# Nanobody variants against a Salmonella tail fiber assembly protein

The target is a tail fiber assembly protein from Salmonella enterica: MRHVKNFTKTTELTLVQQKLSENCSIQFIHDESGVDWYVLQKLFQPDTLKIQYDKTGLIIAADKDATKLFPPNCSVVEFADTDIPDGFQPGNFTYSNGVIAPVQIDYV

The starting binder is a nanobody, numbered sequentially along its chain: EVQLVESGGGQVETGGSLRLSCQASGSTDTIDFMAWFRQRPGKEREFVATIMMNIPYITYGSSVKGRFTISRDNAKSTVYLQMNSLKPEDTAVYYCYANTEDGVSWGQGTQVTVSS

In silico complex, binder last:
Amino acid sequence: MRHVKNFTKTTELTLVQQKLSENCSIQFIHDESGVDWYVLQKLFQPDTLKIQYDKTGLIIAADKDATKLFPPNCSVVEFADTDIPDGFQPGNFTYSNGVIAPVQIDYV
Amino acid sequence: EVQLVESGGGQVETGGSLRLSCQASGSTDTIDFMAWFRQRPGKEREFVATIMMNIPYITYGSSVKGRFTISRDNAKSTVYLQMNSLKPEDTAVYYCYANTEDGVSWGQGTQVTVSS
Repeated sequence: MRHVKNFTKTTELTLVQQKLSENCSIQFIHDESGVDWYVLQKLFQPDTLKIQYDKTGLIIAADKDATKLFPPNCSVVEFADTDIPDGFQPGNFTYSNGVIAPVQIDYV
Repeated sequence: EVQLVESGGGQVETGGSLRLSCQASGSTDTIDFMAWFRQRPGKEREFVATIMMNIPYITYGSSVKGRFTISRDNAKSTVYLQMNSLKPEDTAVYYCYANTEDGVSWGQGTQVTVSS
């Protein structure tokens, strides 16, 4: 299962990226290994759910079609349907260390 | 650092409309996207809508798609949520969220109550 981490804005564009941005409003982001999001989104399995989580671990977006996600300052990890907890939706679940868990009520 | 202040909550009848605002202050140039979440009484928090600040990219939660519209005014560092065709199940505290290069910020929330 693919896990791509810590996307940041790409400021030094390749010649291909520069040419693409001349014709439309497009933003490039890359993961911590320097690989562009539009490349990485093609590498996920088609039948998995792609989970986008922020720096606090909150899951803020999910889709089986990775092209519907855009994850600046976030990470993306894919899960098989059988590994998704009942009642899952973005906003009330977190991701940590391979686990999707409900948001805990803050007691402190 | 980014601070978020929601406004525009209140009480409205079923079928009515309401517009929420979320004004950002501080390091607002570091914001990549803003979002609305809500927590209905006795329910877990849920995603409502996301808007990217720098590109034309918007997403909606399935329960609000077609009824709610998110928009932005970058000159005012403000994001809006236009809520139409309101239902009692839209009663919730609505929270503004900002995702920045430095981390995440949340607003205090604004109450929306839809009466039958």

All structures and outcomes here come from prediction rather than measurement, so real binding may differ.

1. The first variant combines F33Y in CDR1 with Y57F in CDR2, and scores far below the starting design. Originally, F33 lies against target I60, P72 and C74, while Y57 rests on target F70 and hydrogen bonds to the target backbone at K68 and L69. One mutation adds a hydroxyl at a largely nonpolar patch, and the other removes a bonded one. The variant cannot be placed reliably on the target, so its contacts cannot tell us which matters. The starting design remains the incumbent.

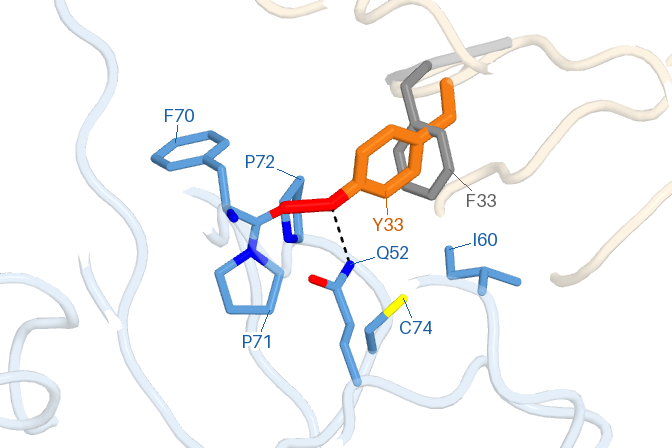
F33Y near target I60, P72 and C74, with the old side chain in gray, the new one in orange and target residues in blue. These views use one predicted model apiece and draw its polar contacts as dashes; the text counts only contacts that most of the models share.

2. With D29S in CDR1 and G103D in CDR3, predicted affinity is higher. Position 29 has no persistent target contact before or after. G103 only grazes target K55, the aspartate finds no stable partner, and binder V104 loses its contact with target T56. The contacts do not explain the gain. Both mutations are carried forward in the new incumbent.

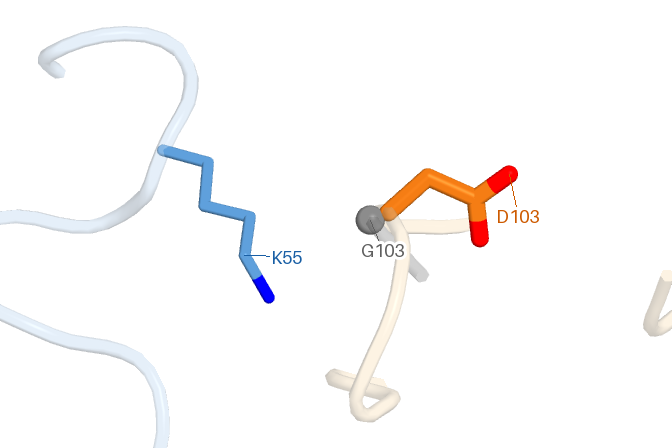
G103D shown with target K55.

3. M52H and N54Y, both in CDR2, together score above the incumbent. H52 covers target F70 and P72 as the methionine did, and Y54, like the asparagine, just brushes target S25. A flat imidazole may suit those two target rings better than a flexible methionine, but the partners are unchanged and neither mutation can be credited alone. Both are kept.

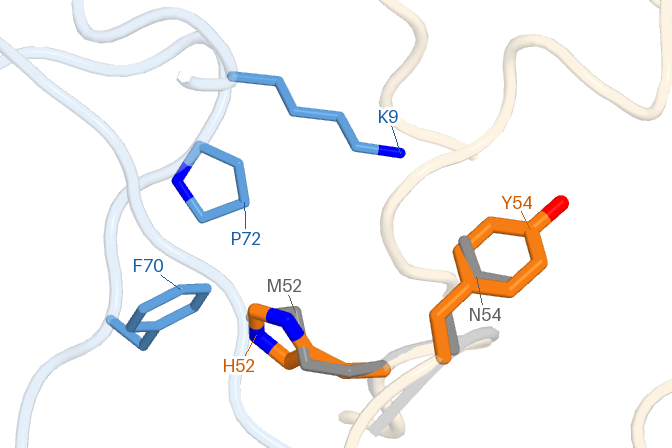
M52H and N54Y, with target K9, F70 and P72.

4. Pairing Y57F with V104F in CDR3 gives a much lower predicted affinity. In the incumbent, Y57 lies along target K68, L69 and F70 and hydrogen bonds to the K68 backbone. Phenylalanine keeps that packing without the bond. At 104, valine touches target D54, whereas the larger ring meets target T56 instead. Either the missing bond or the added bulk could be responsible, and the pair is dropped.

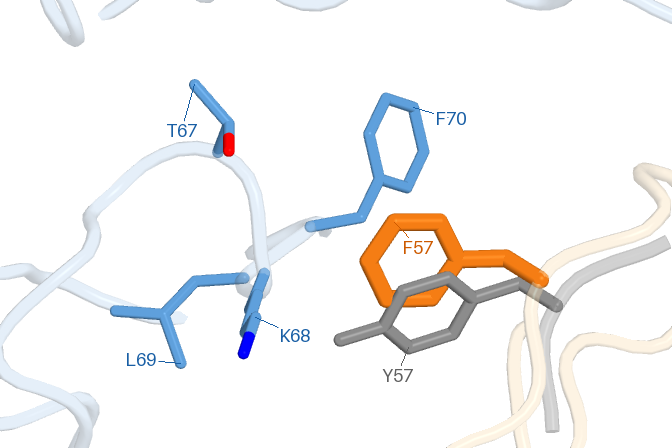
Y57F beside target K68, L69 and F70.

5. F33Y returns with P56D in CDR2, and the variant falls far below the incumbent. Y33 still reaches target I60, P72 and C74, but D56 gives up the proline's contact with target S25, and binder H52 comes away from target P72. Burying a hydroxyl could be costly, as could replacing a rigid proline with a charged residue. Both variants containing F33Y have fared badly, which casts suspicion on it without isolating it.

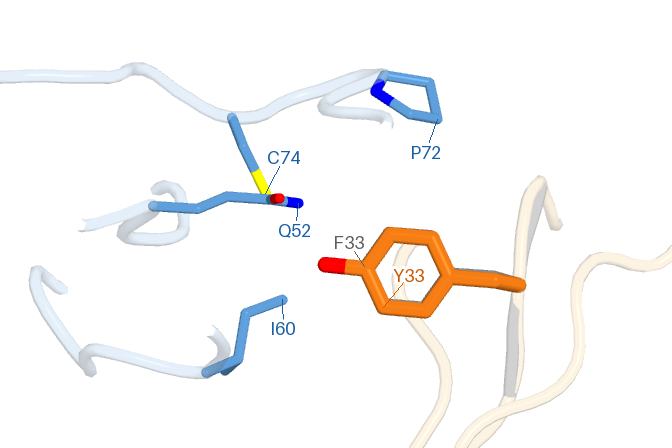
F33Y among target Q52, I60, P72 and C74.

6. Two CDR3 mutations, N99P and V104T, lower predicted affinity sharply. In the incumbent, N99 hydrogen bonds to target N73 and V104 sits against target D54. Proline cannot supply that side-chain bond and restricts the backbone, while threonine makes position 104 more polar at similar size. The model settles on no trustworthy arrangement of the complex, so these remain possible causes only.

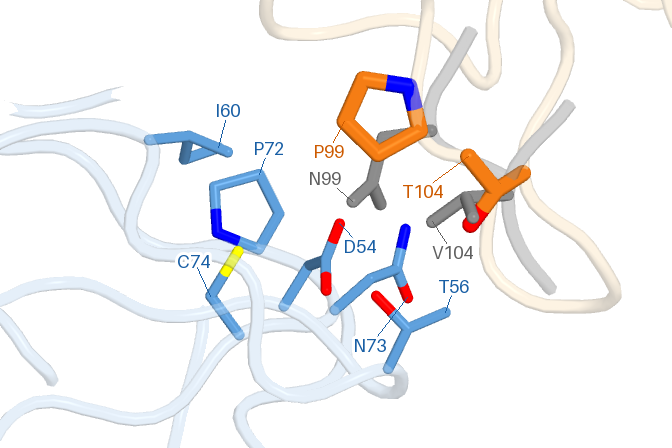
N99P and V104T, with target D54, T56, P72 and N73.

7. Y57L alone scores about level with the incumbent. Leucine keeps the contact with target F70 but loses both the hydrogen bond and the packing along target K68 and L69. That this costs so little suggests the tyrosine's bond is dispensable, and that nonpolar contact with target F70 is the main job here. The incumbent stays.

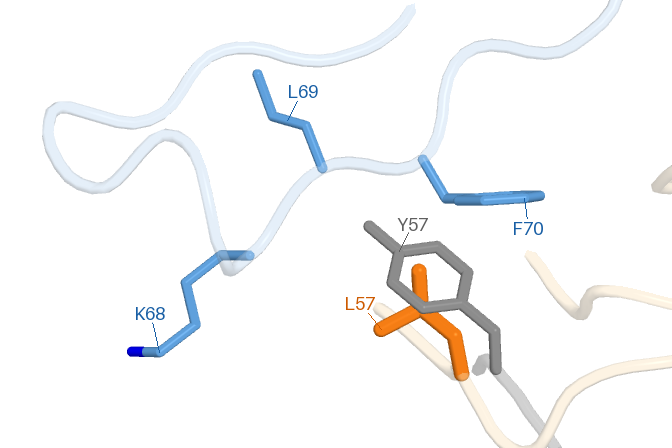
Y57L next to target K68, L69 and F70.

8. P56L in CDR2 with D102Q in CDR3 leaves predicted affinity essentially unchanged. L56 no longer touches target S25, Q102 skims target K55 as the aspartate did, and binder E101 loses its backbone hydrogen bond to that lysine. Unless the effects cancel, none of this carries much weight. Losing the proline and its contact therefore seems insufficient to explain variant 5. Neither mutation is kept.

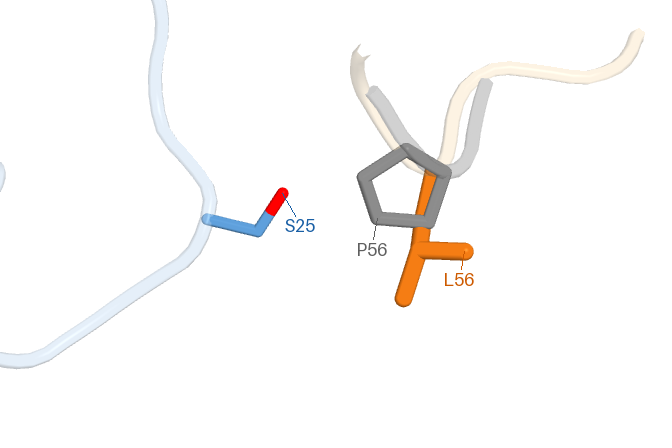
P56L shown with target S25.

9. For D103E in CDR3, the score is much the same as the incumbent's. The aspartate is at most marginally in touch with target K55, and the longer glutamate has no lasting partner. Elsewhere, binder H52 gains a hydrogen bond to target Q27 and loses contact with target P72. Position 103 appears peripheral, and aspartate is retained.

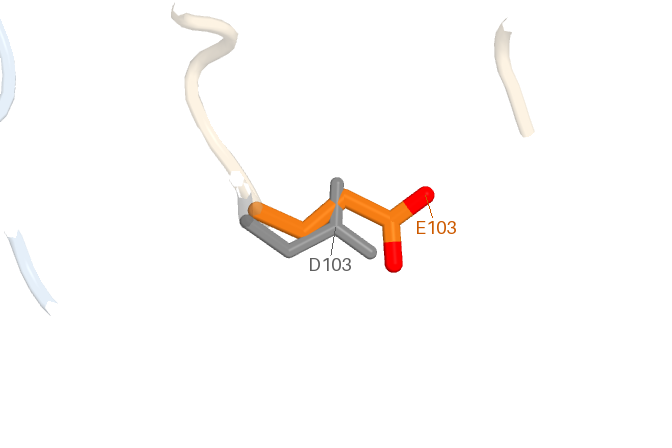
D103E, with no target residue near enough to be drawn.

10. Y57F, now on its own, scores above the incumbent. The ring still lies along target K68, L69 and F70, without the hydrogen bond to the K68 backbone. Binder D32 and E101 also gain salt bridges to target K9. Plausibly the hydroxyl's bond did not repay the cost of removing it from water, and without it the binder settles a little differently, while the ring preserves packing that leucine lost. This result points to V104F as the liability in variant 4 and adds to the suspicion of F33Y in variant 1. Y57F joins the incumbent.

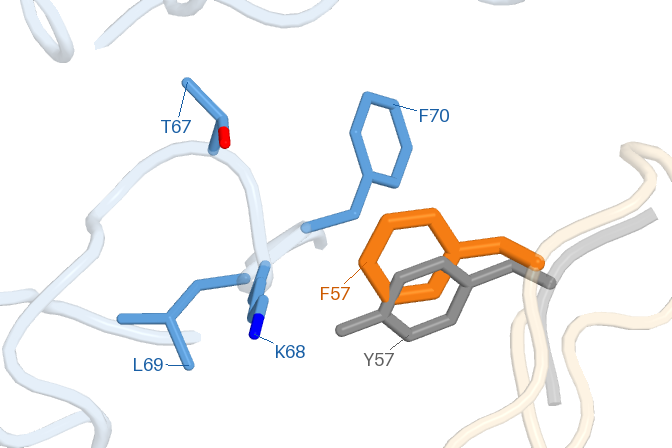
Y57F against target T67, K68, L69 and F70.

11. Predicted affinity is far lower with F57D and the CDR3 mutation Y97F. Aspartate puts a short, charged side chain where a ring covered target K68, L69 and F70. Y97 touches target I60 and hydrogen bonds to target D54, a bond phenylalanine cannot make. Both changes are plausibly harmful, but the variant has no dependable docked position and their effects cannot be separated.

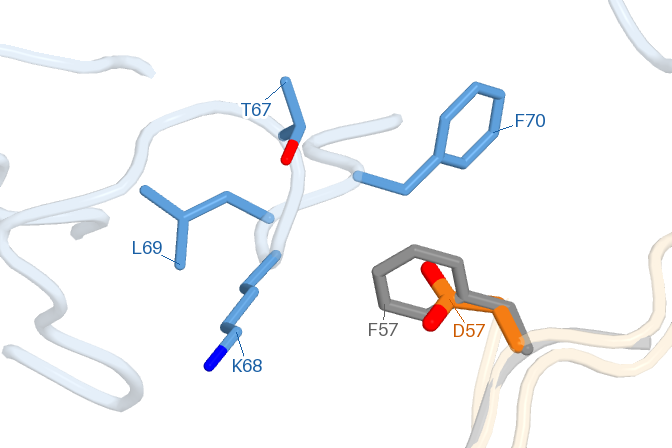
F57D near target K68, L69 and F70, with the variant superimposed on the earlier design's pose.

12. The combination of I55W in CDR2 and D102Q scores well below the incumbent, a large loss. Binder I55 fits against target I26, Q27 and F70; tryptophan touches these and target S25 too. Q102 remains at the fringe of target K55, and binder E101 loses its salt bridge to target K9. Since D102Q was tolerated in variant 8, the tryptophan is the likelier cause. It reaches more of the target, but its bulk may shift the binder out of its preferred seat.

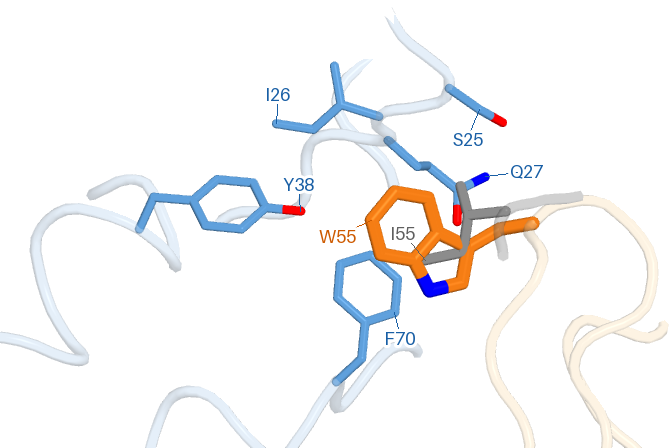
I55W among target S25, I26, Q27 and F70.

13. T100S in CDR3 makes no appreciable difference to predicted affinity. Position 100 hydrogen bonds to target N73 through its backbone, and serine does so just as threonine does. The threonine's methyl group appears to add little, and the incumbent is unchanged.

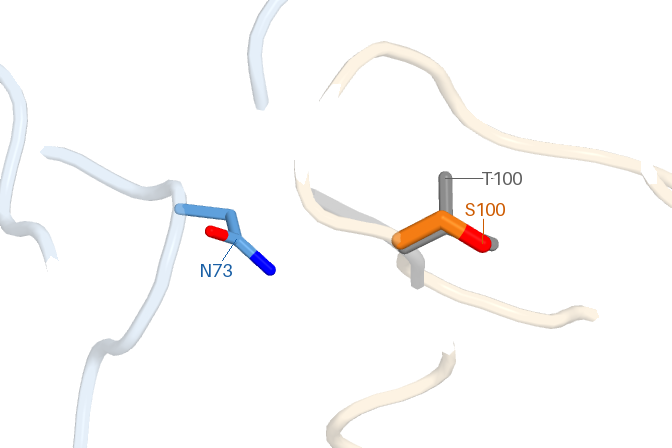
T100S beside target N73.

14. A variant with D32M in CDR1 and I55V scores below the incumbent. D32 forms a salt bridge with target K9, hydrogen bonds to target N73 and touches target P72; methionine keeps only the last. V55 retains the contacts with target I26, Q27 and F70. Binder E101 also loses its bridge to target K9, and binder Y97 loses contact with target I60. The missing polar interactions are the more obvious explanation, though the smaller valine may contribute. Both mutations are dropped.

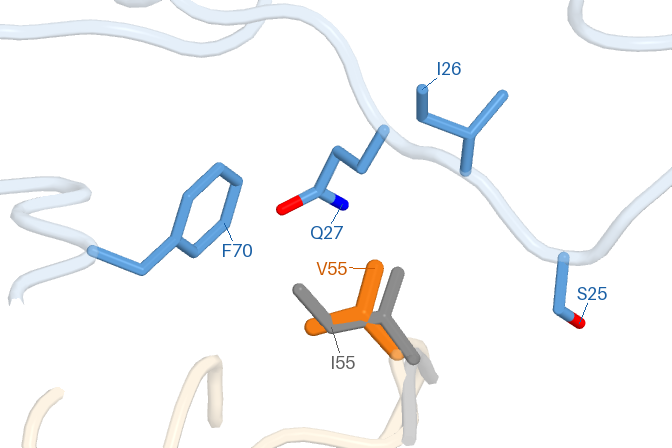
I55V with target S25, I26, Q27 and F70.

15. Y97W by itself gives a much lower predicted affinity. The tyrosine both touches target I60 and hydrogen bonds to target D54, whereas tryptophan is wider and has its donor in a different place. No convincing complex emerges, so new contacts cannot be read. Taken with variant 11, this suggests the site needs tyrosine's shape, its hydroxyl or both.

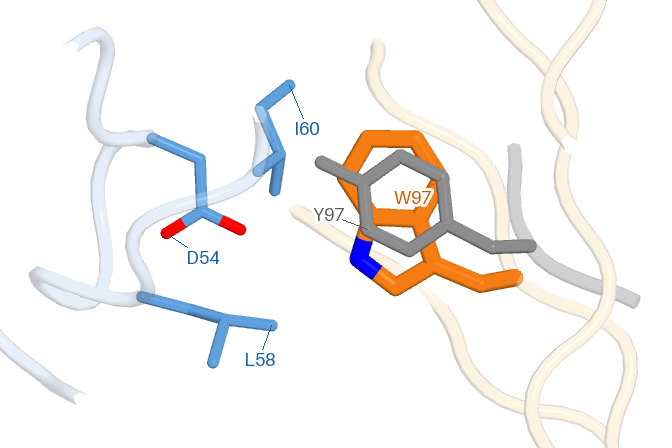
Y97W near target D54, L58 and I60.

16. With H52W in CDR2, the variant scores far below the incumbent. Tryptophan keeps the histidine's contacts with target F70 and P72 and even adds a hydrogen bond to the F70 backbone. The contacts alone do not account for the loss. Since methionine and histidine are both accommodated, the indole may simply be too large to fit without strain.

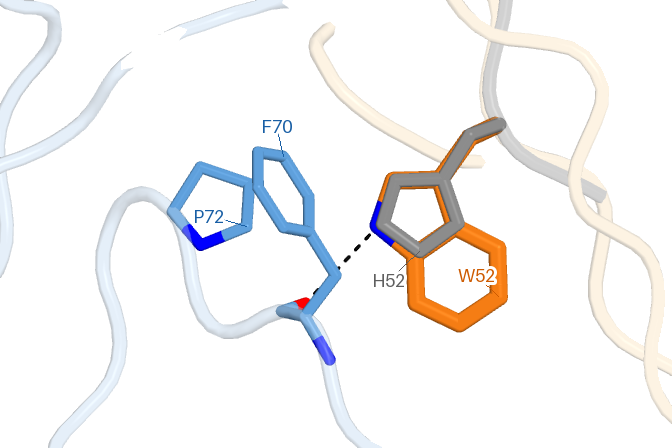
H52W against target F70 and P72.

17. Y54F in CDR2 scores on a par with the incumbent. Either ring makes only glancing contact with target S25, so the hydroxyl appears to do little for the interface. Tyrosine stays.

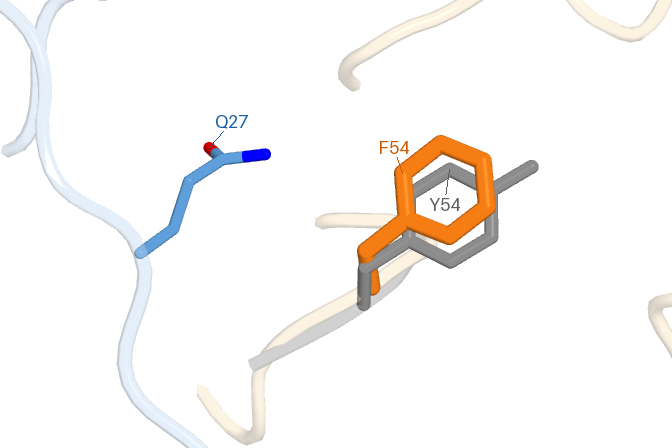
Y54F shown with target Q27.

The best design overall is variant 10, which carries D29S, M52H, N54Y, Y57F and G103D. It scores far above the starting design, and its interface is predicted with confidence.

Its sequence is: EVQLVESGGGQVETGGSLRLSCQASGSTSTIDFMAWFRQRPGKEREFVATIHMYIPFITYGSSVKGRFTISRDNAKSTVYLQMNSLKPEDTAVYYCYANTEDDVSWGQGTQVTVSS

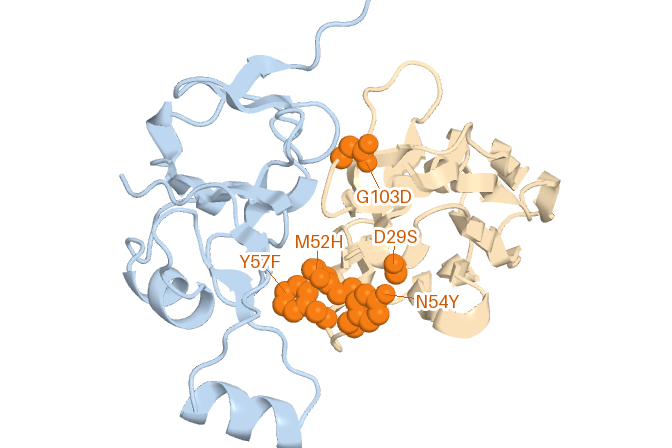
The final complex, with the target in pale blue, the binder in pale orange and side chains that differ from the start as orange spheres.

The predictions favor a binder that covers target F70, P72 and I60 with side chains of the right size. Binder H52, I55 and F57 surround target F70, and binder F33 spans target I60, P72 and C74. Position 57 does best with phenylalanine, while leucine and tyrosine are workable. Positions 52 and 55 appear to suit medium-sized residues, and phenylalanine is the safer choice at 33.

Around this patch, the predictions favor keeping the polar partners: binder Y97 for target D54, acidic D32 and E101 for target K9, and D32, N99 and the backbone at 100 for target N73. The binder's framework also contributes, with F37 against target I60 and G91, E44, R45 and F47 along the target's P90 to N92 loop, and W106 against target L58, though these were never varied. Binder positions 54, 100, 102 and 103 tolerate the conservative changes tried.

The clearest thing to avoid is excess bulk: tryptophan at binder 52 or 97, and probably tryptophan at 55 or phenylalanine at 104. Tyrosine at 33, methionine at 32, aspartate at 56 or 57, phenylalanine at 97, proline at 99, and threonine at 104 are also suspect, although each was seen only alongside another mutation. In these predictions, a side chain's fit matters more than an extra contact or hydrogen bond.